Q: How does a nanobody grip a β-sheet face where greasy isoleucine, valine and tryptophan side chains lie among amides that need hydrogen-bond partners? That is the problem posed by CyaY, an iron-sulfur cluster assembly protein from Gammaproteobacteria.

The target is: MTDSEYAQLADNTLFAIEEAVENCSVDIDYENNGGILTLTFANMSKIVINRQPPVQQLWVASKLGGFHFNYVAGQWVSDDKQATELFTVLSQLCSAQACEPVTLTSP

The starting nanobody is: QVQLAESGGGLVQPGGSLRLSCSASGGLDGIQLVGWYRQAPGKQRELVASIILTVGDMTNYADSVKGRFTISRDNVEKRVYLEMNNLKPEDTAVYYCNAQKGNTYYWGQGTQVTVSS

A: Numbering sequentially along each chain, the binder's CDR2 covers target Ile36, Val48 and Ala61, CDR1 meets Ile36 and Asn50, and CDR3 reaches Gly34, Arg51 and Pro53. The framework also lies against the target. All structures and outcomes here are computed predictions, untested by experiment. Each trial mutates the reference, the best binder so far.

Q: Which direction does affinity move with Ser50→Glu?

A: Downward, in the prediction. Binder Ser50, in CDR2, only grazes target Gln52 and Trp59. The glutamate variant has no reliable placement, so crowding by the longer side chain is just a possibility.

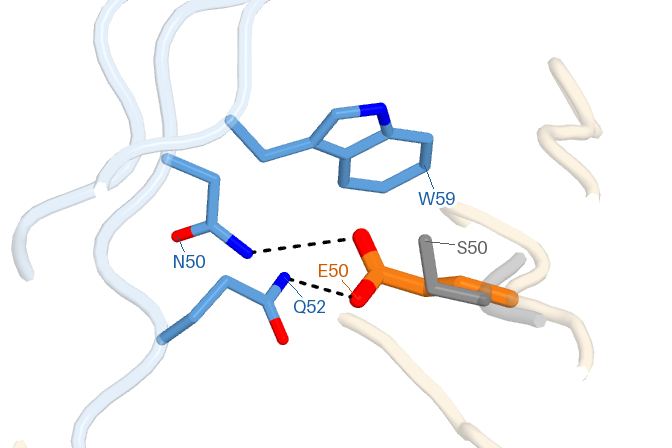
Ser50→Glu, with the old side chain gray, the new one orange, and target Asn50, Gln52 and Trp59 blue. In every panel, a dashed line is a polar contact in that particular model; some don't hold up in repeat predictions, and the text doesn't count them.

Q: Does Leu33→Asp/Tyr105→His improve or worsen binding?

A: It is predicted to worsen it greatly. Binder Leu33 in CDR1 rests on target Ile36 and Asn50, and binder Tyr105 in CDR3 on target Pro53. No dependable complex emerges. Burying a charge against isoleucine could be costly, but the two mutations are not separated here.

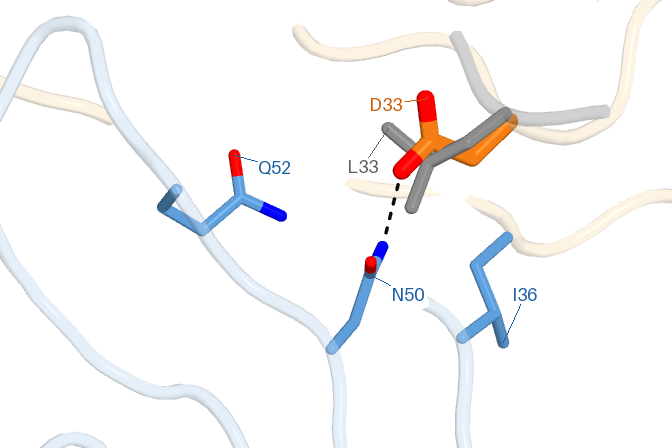
Leu33→Asp beside target Ile36, Asn50 and Gln52.

Q: Before I put Gln32→Ile/Ile52→Leu on the order sheet, does it hurt binding?

A: Yes, predicted binding suffers badly. Binder Gln32 in CDR1 skims target Asn33, Gly34 and Ile36, while binder Ile52 in CDR2 sits against target Ile36 and Val48. Leucine branches differently and might fit poorly, though the variant's placement is too uncertain to tell.

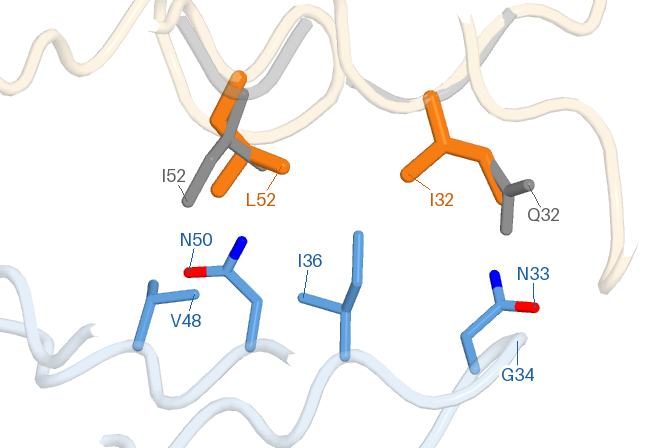
Gln32→Ile/Ile52→Leu near target Asn33, Gly34, Ile36 and Val48.

Q: What does Val55→Ala/Tyr105→Phe do to affinity?

A: It reduces the computed affinity, leaving no convincing pose. Alanine trims the CDR2 side chain that covers target Val48, and phenylalanine removes the hydroxyl from the ring on target Pro53. Either loss could matter.

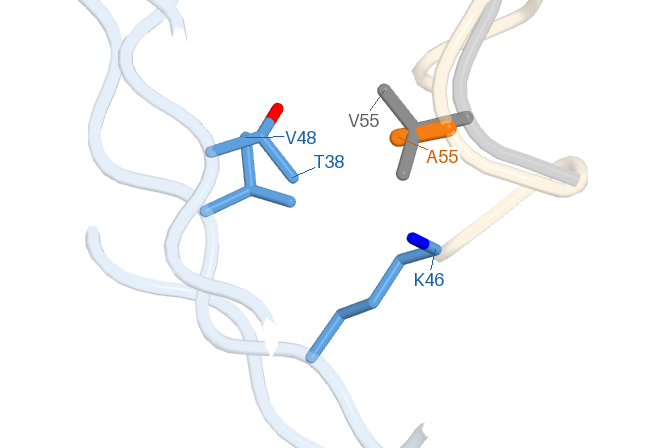
Val55→Ala near target Thr38, Lys46 and Val48.

Q: Does Ser50→Gly/Tyr105→Lys compromise recognition of the target?

A: Yes, predicted recognition is compromised, and the docking becomes uncertain. Glycine may loosen the binder backbone near target Trp59, while lysine offers no flat ring to target Pro53.

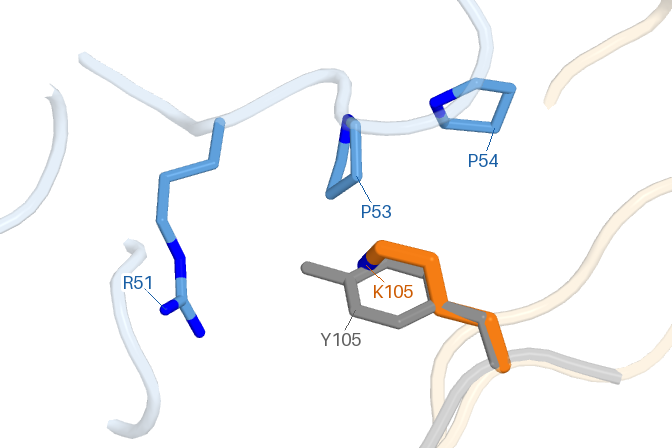
Tyr105→Lys beside target Arg51, Pro53 and Pro54.

Q: Which way does affinity move with Ile52→Val?

A: Upward, by prediction, so this becomes the reference. One carbon shorter, valine keeps target Ile36 but gives up Val48. Binder Leu33 also eases off target Ile36 and Asn50, and binder Asn103 loses its hydrogen bond to target Arg51. These losses do not explain the gain.

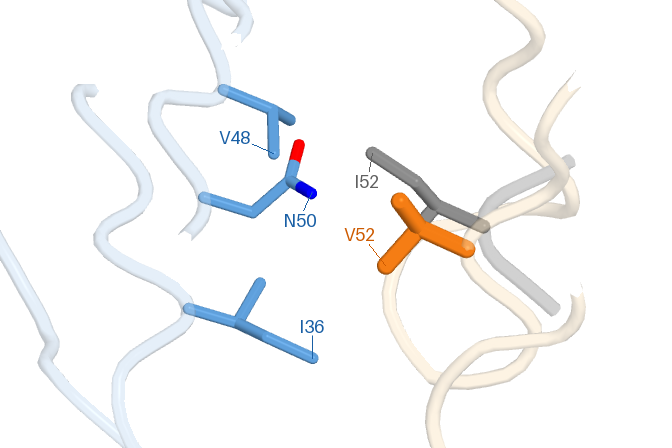
Ile52→Val with target Ile36, Val48 and Asn50.

Q: Can you tell me whether Val55→Arg/Asn103→Gln improves or worsens binding?

A: It worsens modelled binding sharply. Binder Arg55 forms a salt bridge with target Glu31 and leans on Thr38, replacing valine's contact with Val48. Binder Gln103 finds no steady partner, where asparagine brushes target Gly34 and Arg51. A salt bridge competing with water may not repay those losses.

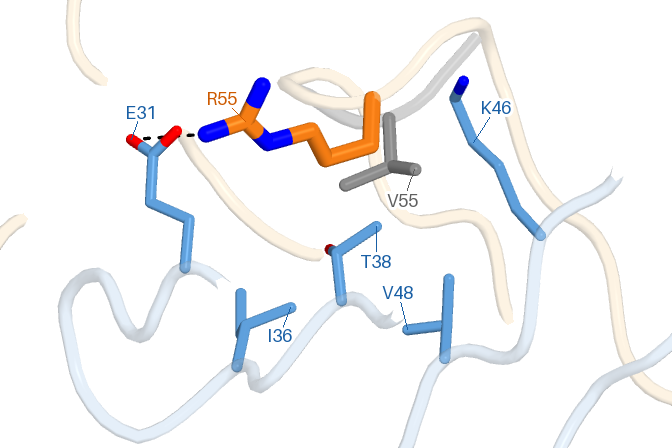
Val55→Arg among target Glu31, Thr38 and Val48.

Q: Before I order Tyr105→His alone, does it hurt binding?

A: Yes, binding is expected to suffer. Both rings lie against target Pro53, so the contact survives. Histidine is smaller and more polar, and plausibly makes a poorer surface for proline to stack on.

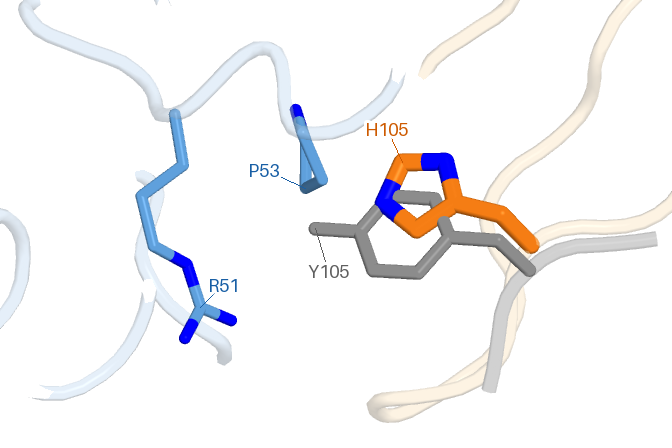
Tyr105→His beside target Arg51 and Pro53.

Q: What does Val52→Phe do to affinity?

A: It reduces predicted affinity severely. Binder Val52 fits against target Ile36, whereas the phenylalanine variant has no trustworthy pose. Since valine also beats isoleucine, the likely reading is that space here is limited.

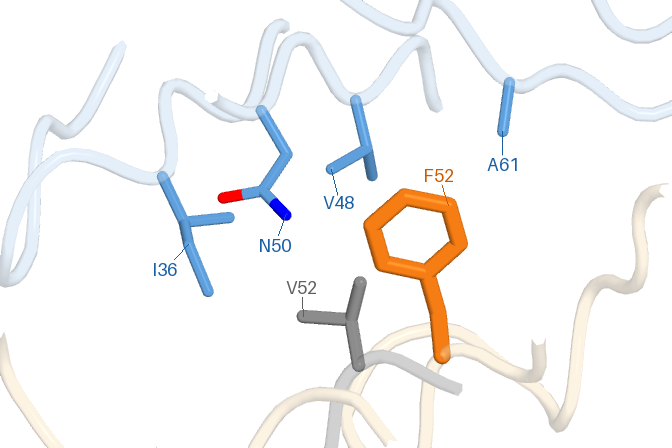
Val52→Phe near target Ile36, Val48, Asn50 and Ala61.

Q: Does Leu33→Ile/Tyr105→Asn compromise recognition?

A: Yes, heavily, according to the prediction, and no clear complex forms. Binder Leu33 lightly touches target Ile36, Asn50, Arg51 and Gln52, and isoleucine moves its branch toward the backbone. Asparagine removes the ring from target Pro53. Both could contribute.

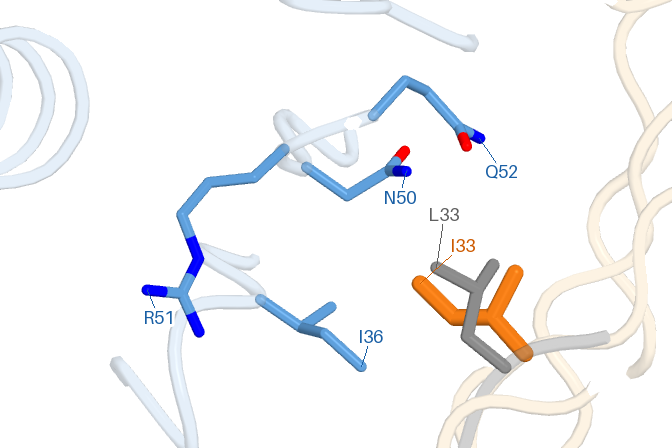
Leu33→Ile near target Ile36, Asn50, Arg51 and Gln52.

Q: In which direction does Leu33→Tyr/Ser50→Asp take affinity?

A: Far downward, as computed. Both original side chains lightly touch the patch around target Gln52. Adding a bulky ring and a charge together may overfill it, but without a credible pose neither can be singled out.

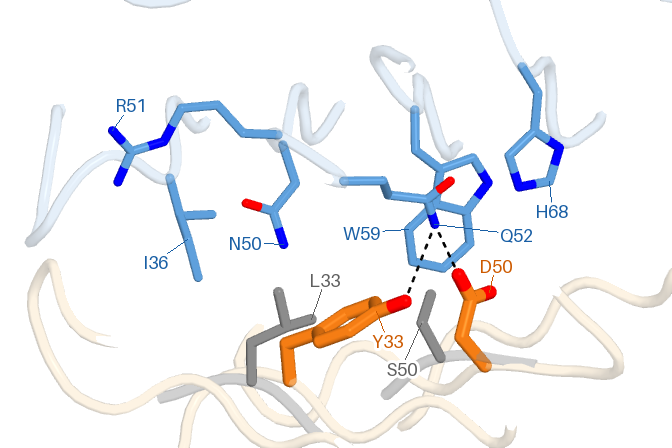
Leu33→Tyr/Ser50→Asp with target Ile36, Asn50, Gln52 and Trp59.

Q: Is binding better or worse with Thr54→Ser/Gly102→Asp?

A: Better, in the prediction, and both join the reference. In CDR2, Ser54 grazes target Ile36 as threonine does. In CDR3, Asp102 just reaches target Gly34, where glycine has no steady contact. Elsewhere, binder Ser50 settles onto target Trp59, binder Met58 onto target Ser62, and binder Asn103 regains its hydrogen bond to target Arg51. The benefit may be an indirect reseating of the loops, from either mutation or both.

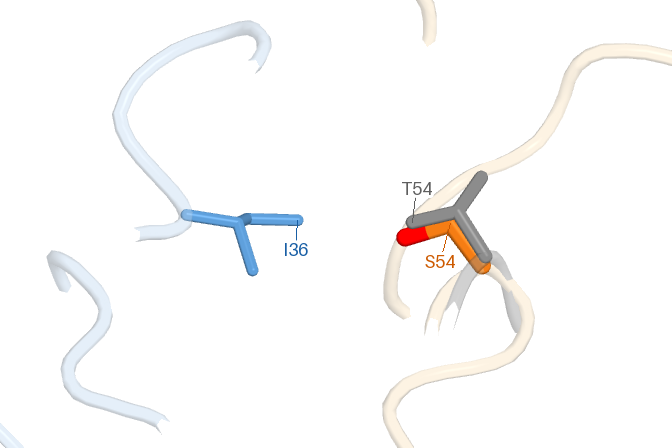
Thr54→Ser beside target Ile36.

Q: Before Leu33→Ile/Ser54→Asn goes on the order sheet, does it hurt binding?

A: Yes, predicted binding suffers greatly, and the binder's position becomes unclear. Both original residues only skim the target around Ile36, so their contacts say little about why.

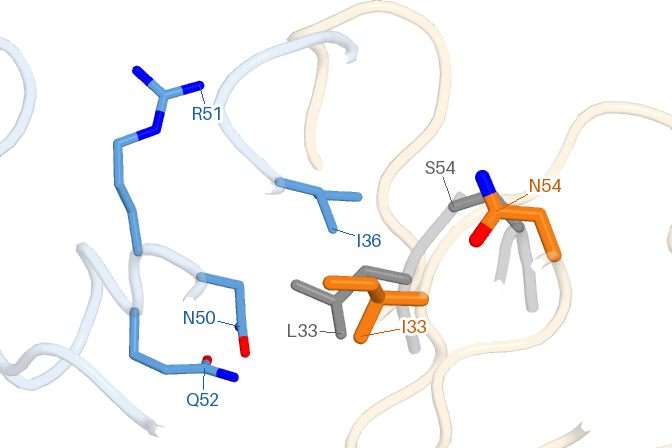
Leu33→Ile/Ser54→Asn near target Ile36, Asn50, Arg51 and Gln52.

Q: What happens to affinity with Val55→Leu/Met58→Trp?

A: It falls steeply in the prediction. These CDR2 residues share target Val48, and the methionine also covers target Ala61 and Ser62. Both replacements are hydrophobic but larger, so crowding is plausible, though no reliable structure shows it.

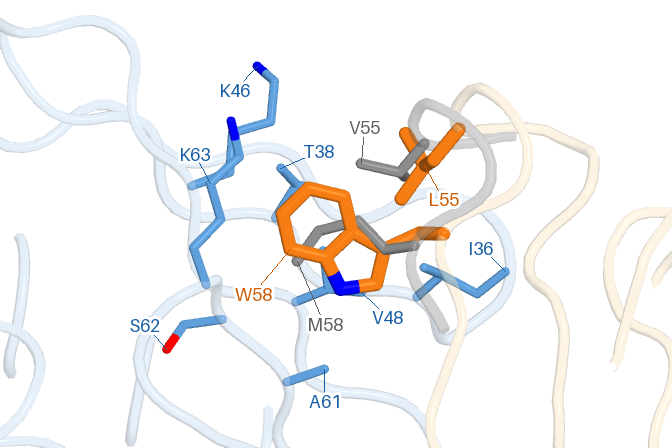
Val55→Leu/Met58→Trp near target Thr38, Val48, Ala61 and Ser62.

Q: Does Ser50→Asp/Lys101→Tyr compromise recognition?

A: No, predicted recognition improves greatly, making this the reference. Binder Asp50 stays against target Trp59 and adds hydrogen bonds to target Asn50 and Gln52, whose amides can donate to a carboxylate. Neither lysine nor tyrosine at CDR3 position 101 steadily touches the target. The contacts point to aspartate, but it is not isolated, and it fares badly alongside Leu33→Tyr on an earlier reference.

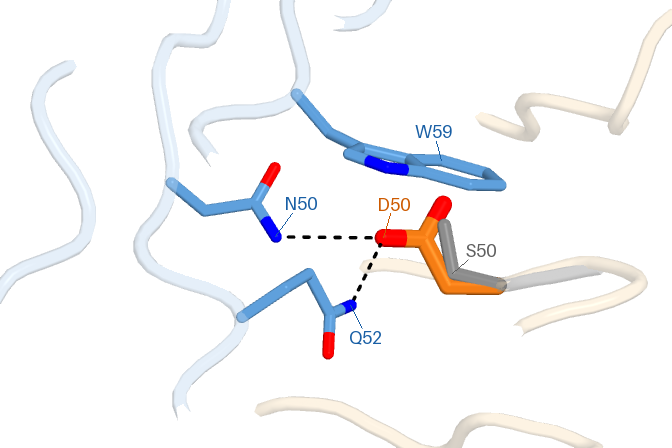
Ser50→Asp with target Asn50, Gln52 and Trp59.

Q: Which way does affinity move with Leu33→Ile/Ser54→Asn on this reference?

A: Far downward again, by prediction. This time binder Ile33 presses on target Ile36 and Asn50, binder Asn54 brushes target Asn33 and Ile36, and binder Gln32 gains packing against Ile36. The added contact does not account for the decline.

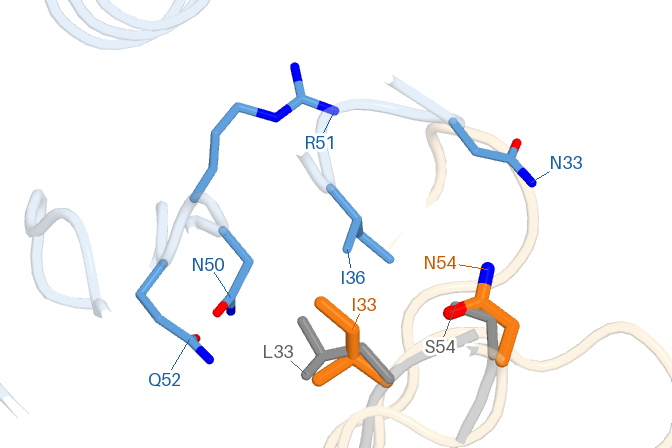
Leu33→Ile/Ser54→Asn with target Asn33, Ile36 and Asn50.

Q: Does Asp50→Glu/Ser54→Pro improve or worsen binding?

A: It worsens computed binding markedly, with no settled pose. Glutamate keeps the charge but may overshoot target Asn50 and Gln52, consistent with its earlier loss against serine. Proline could also distort CDR2 near target Ile36.

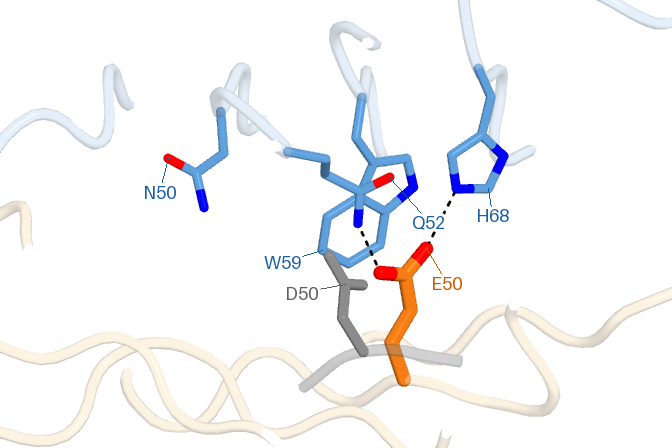
Asp50→Glu near target Asn50, Gln52, Trp59 and His68.

Q: Before I order Asp50→Phe/Gln100→Leu, does it hurt binding?

A: Yes, modelled binding suffers badly. Binder Phe50 lies on target Asn50 and Trp59 without aspartate's hydrogen bonds. In CDR3, Leu100 meets target Ile36 but forfeits glutamine's bond to the backbone of target Gly34. Binder Leu33 regains target Ile36, and binder Tyr105 bonds to the backbone of target Arg51, yet these gains apparently cannot replace the lost polar pairings.

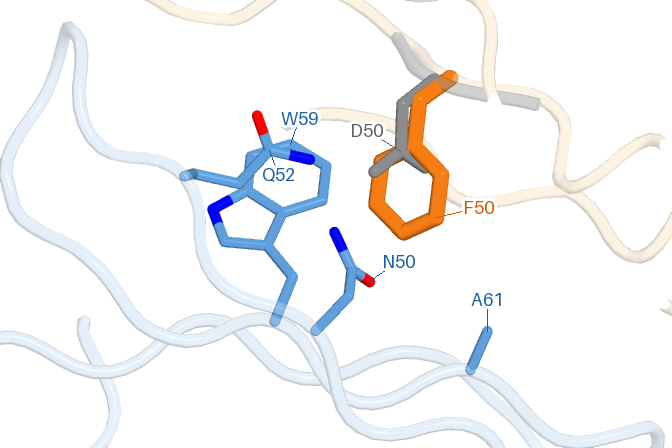
Asp50→Phe among target Asn50, Gln52, Trp59 and Ala61.

Q: What does Gln32→Trp/Met58→Asp do to affinity?

A: It reduces expected affinity drastically, and the binder cannot be placed with confidence. Tryptophan adds bulk near target Asn33 and Gly34, while aspartate puts charge where methionine covers nonpolar target Val48 and Ala61. Either might be responsible.

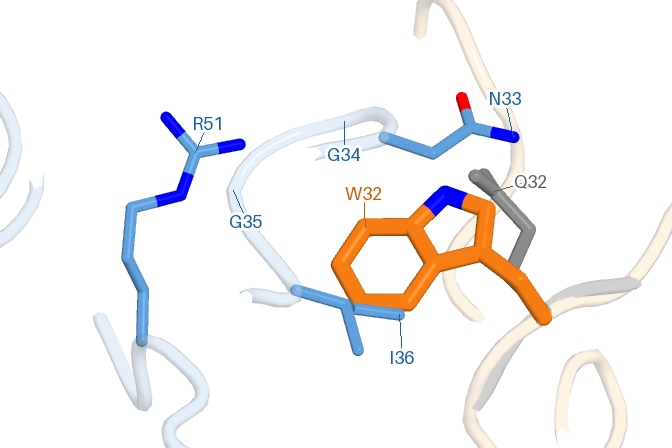
Gln32→Trp, laid onto the earlier design's pose, near target Asn33, Gly34, Gly35, Ile36 and Arg51.

Q: Which design is best overall?

A: The one carrying Ser50→Asp/Ile52→Val/Thr54→Ser/Lys101→Tyr/Gly102→Asp. It is predicted to bind far better than the start, with a confidently modelled interface.

Its sequence is: QVQLAESGGGLVQPGGSLRLSCSASGGLDGIQLVGWYRQAPGKQRELVADIVLSVGDMTNYADSVKGRFTISRDNVEKRVYLEMNNLKPEDTAVYYCNAQYDNTYYWGQGTQVTVSS

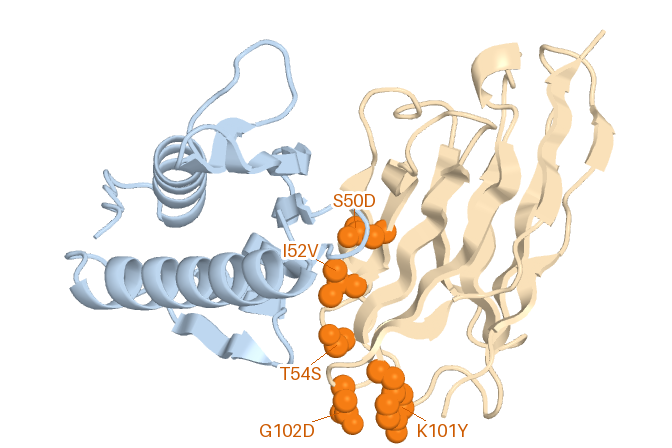
The final complex, with the target pale blue, the binder pale orange and the side chains that differ from the start as orange spheres.

Q: What does this target want from a binder?

A: The predictions favor a short hydrogen-bond acceptor, aspartate, at binder position 50, facing target Asn50 and Gln52 beside Trp59. Nearby they favor modest hydrophobic side chains: binder Val52, Val55 and Met58 all meet target Val48 in the final complex, with Val52 also on Ile36. Only Val52 has its gain isolated; binder Asp50 arrives with Tyr101, and Ser54 with Asp102.

In CDR3, they favor keeping Gln100 and Asn103 as hydrogen-bond partners for target Gly34 and Arg51, and Tyr105 as a broad ring on target Pro53. The framework contacts are never varied: binder Tyr37, Leu47 and Trp107 cover target Gln52, Pro54 and Val55, while binder Asn60 and the Tyr61 backbone bond to target His68.

They disfavor glutamate at binder position 50, a large ring at 52 and histidine at 105. Replacing binder Gln32, Leu33, Val55 or Met58 also loses every time, though always in paired mutations. Overall, the predictions favor matching size and polarity to each patch over simply adding contact.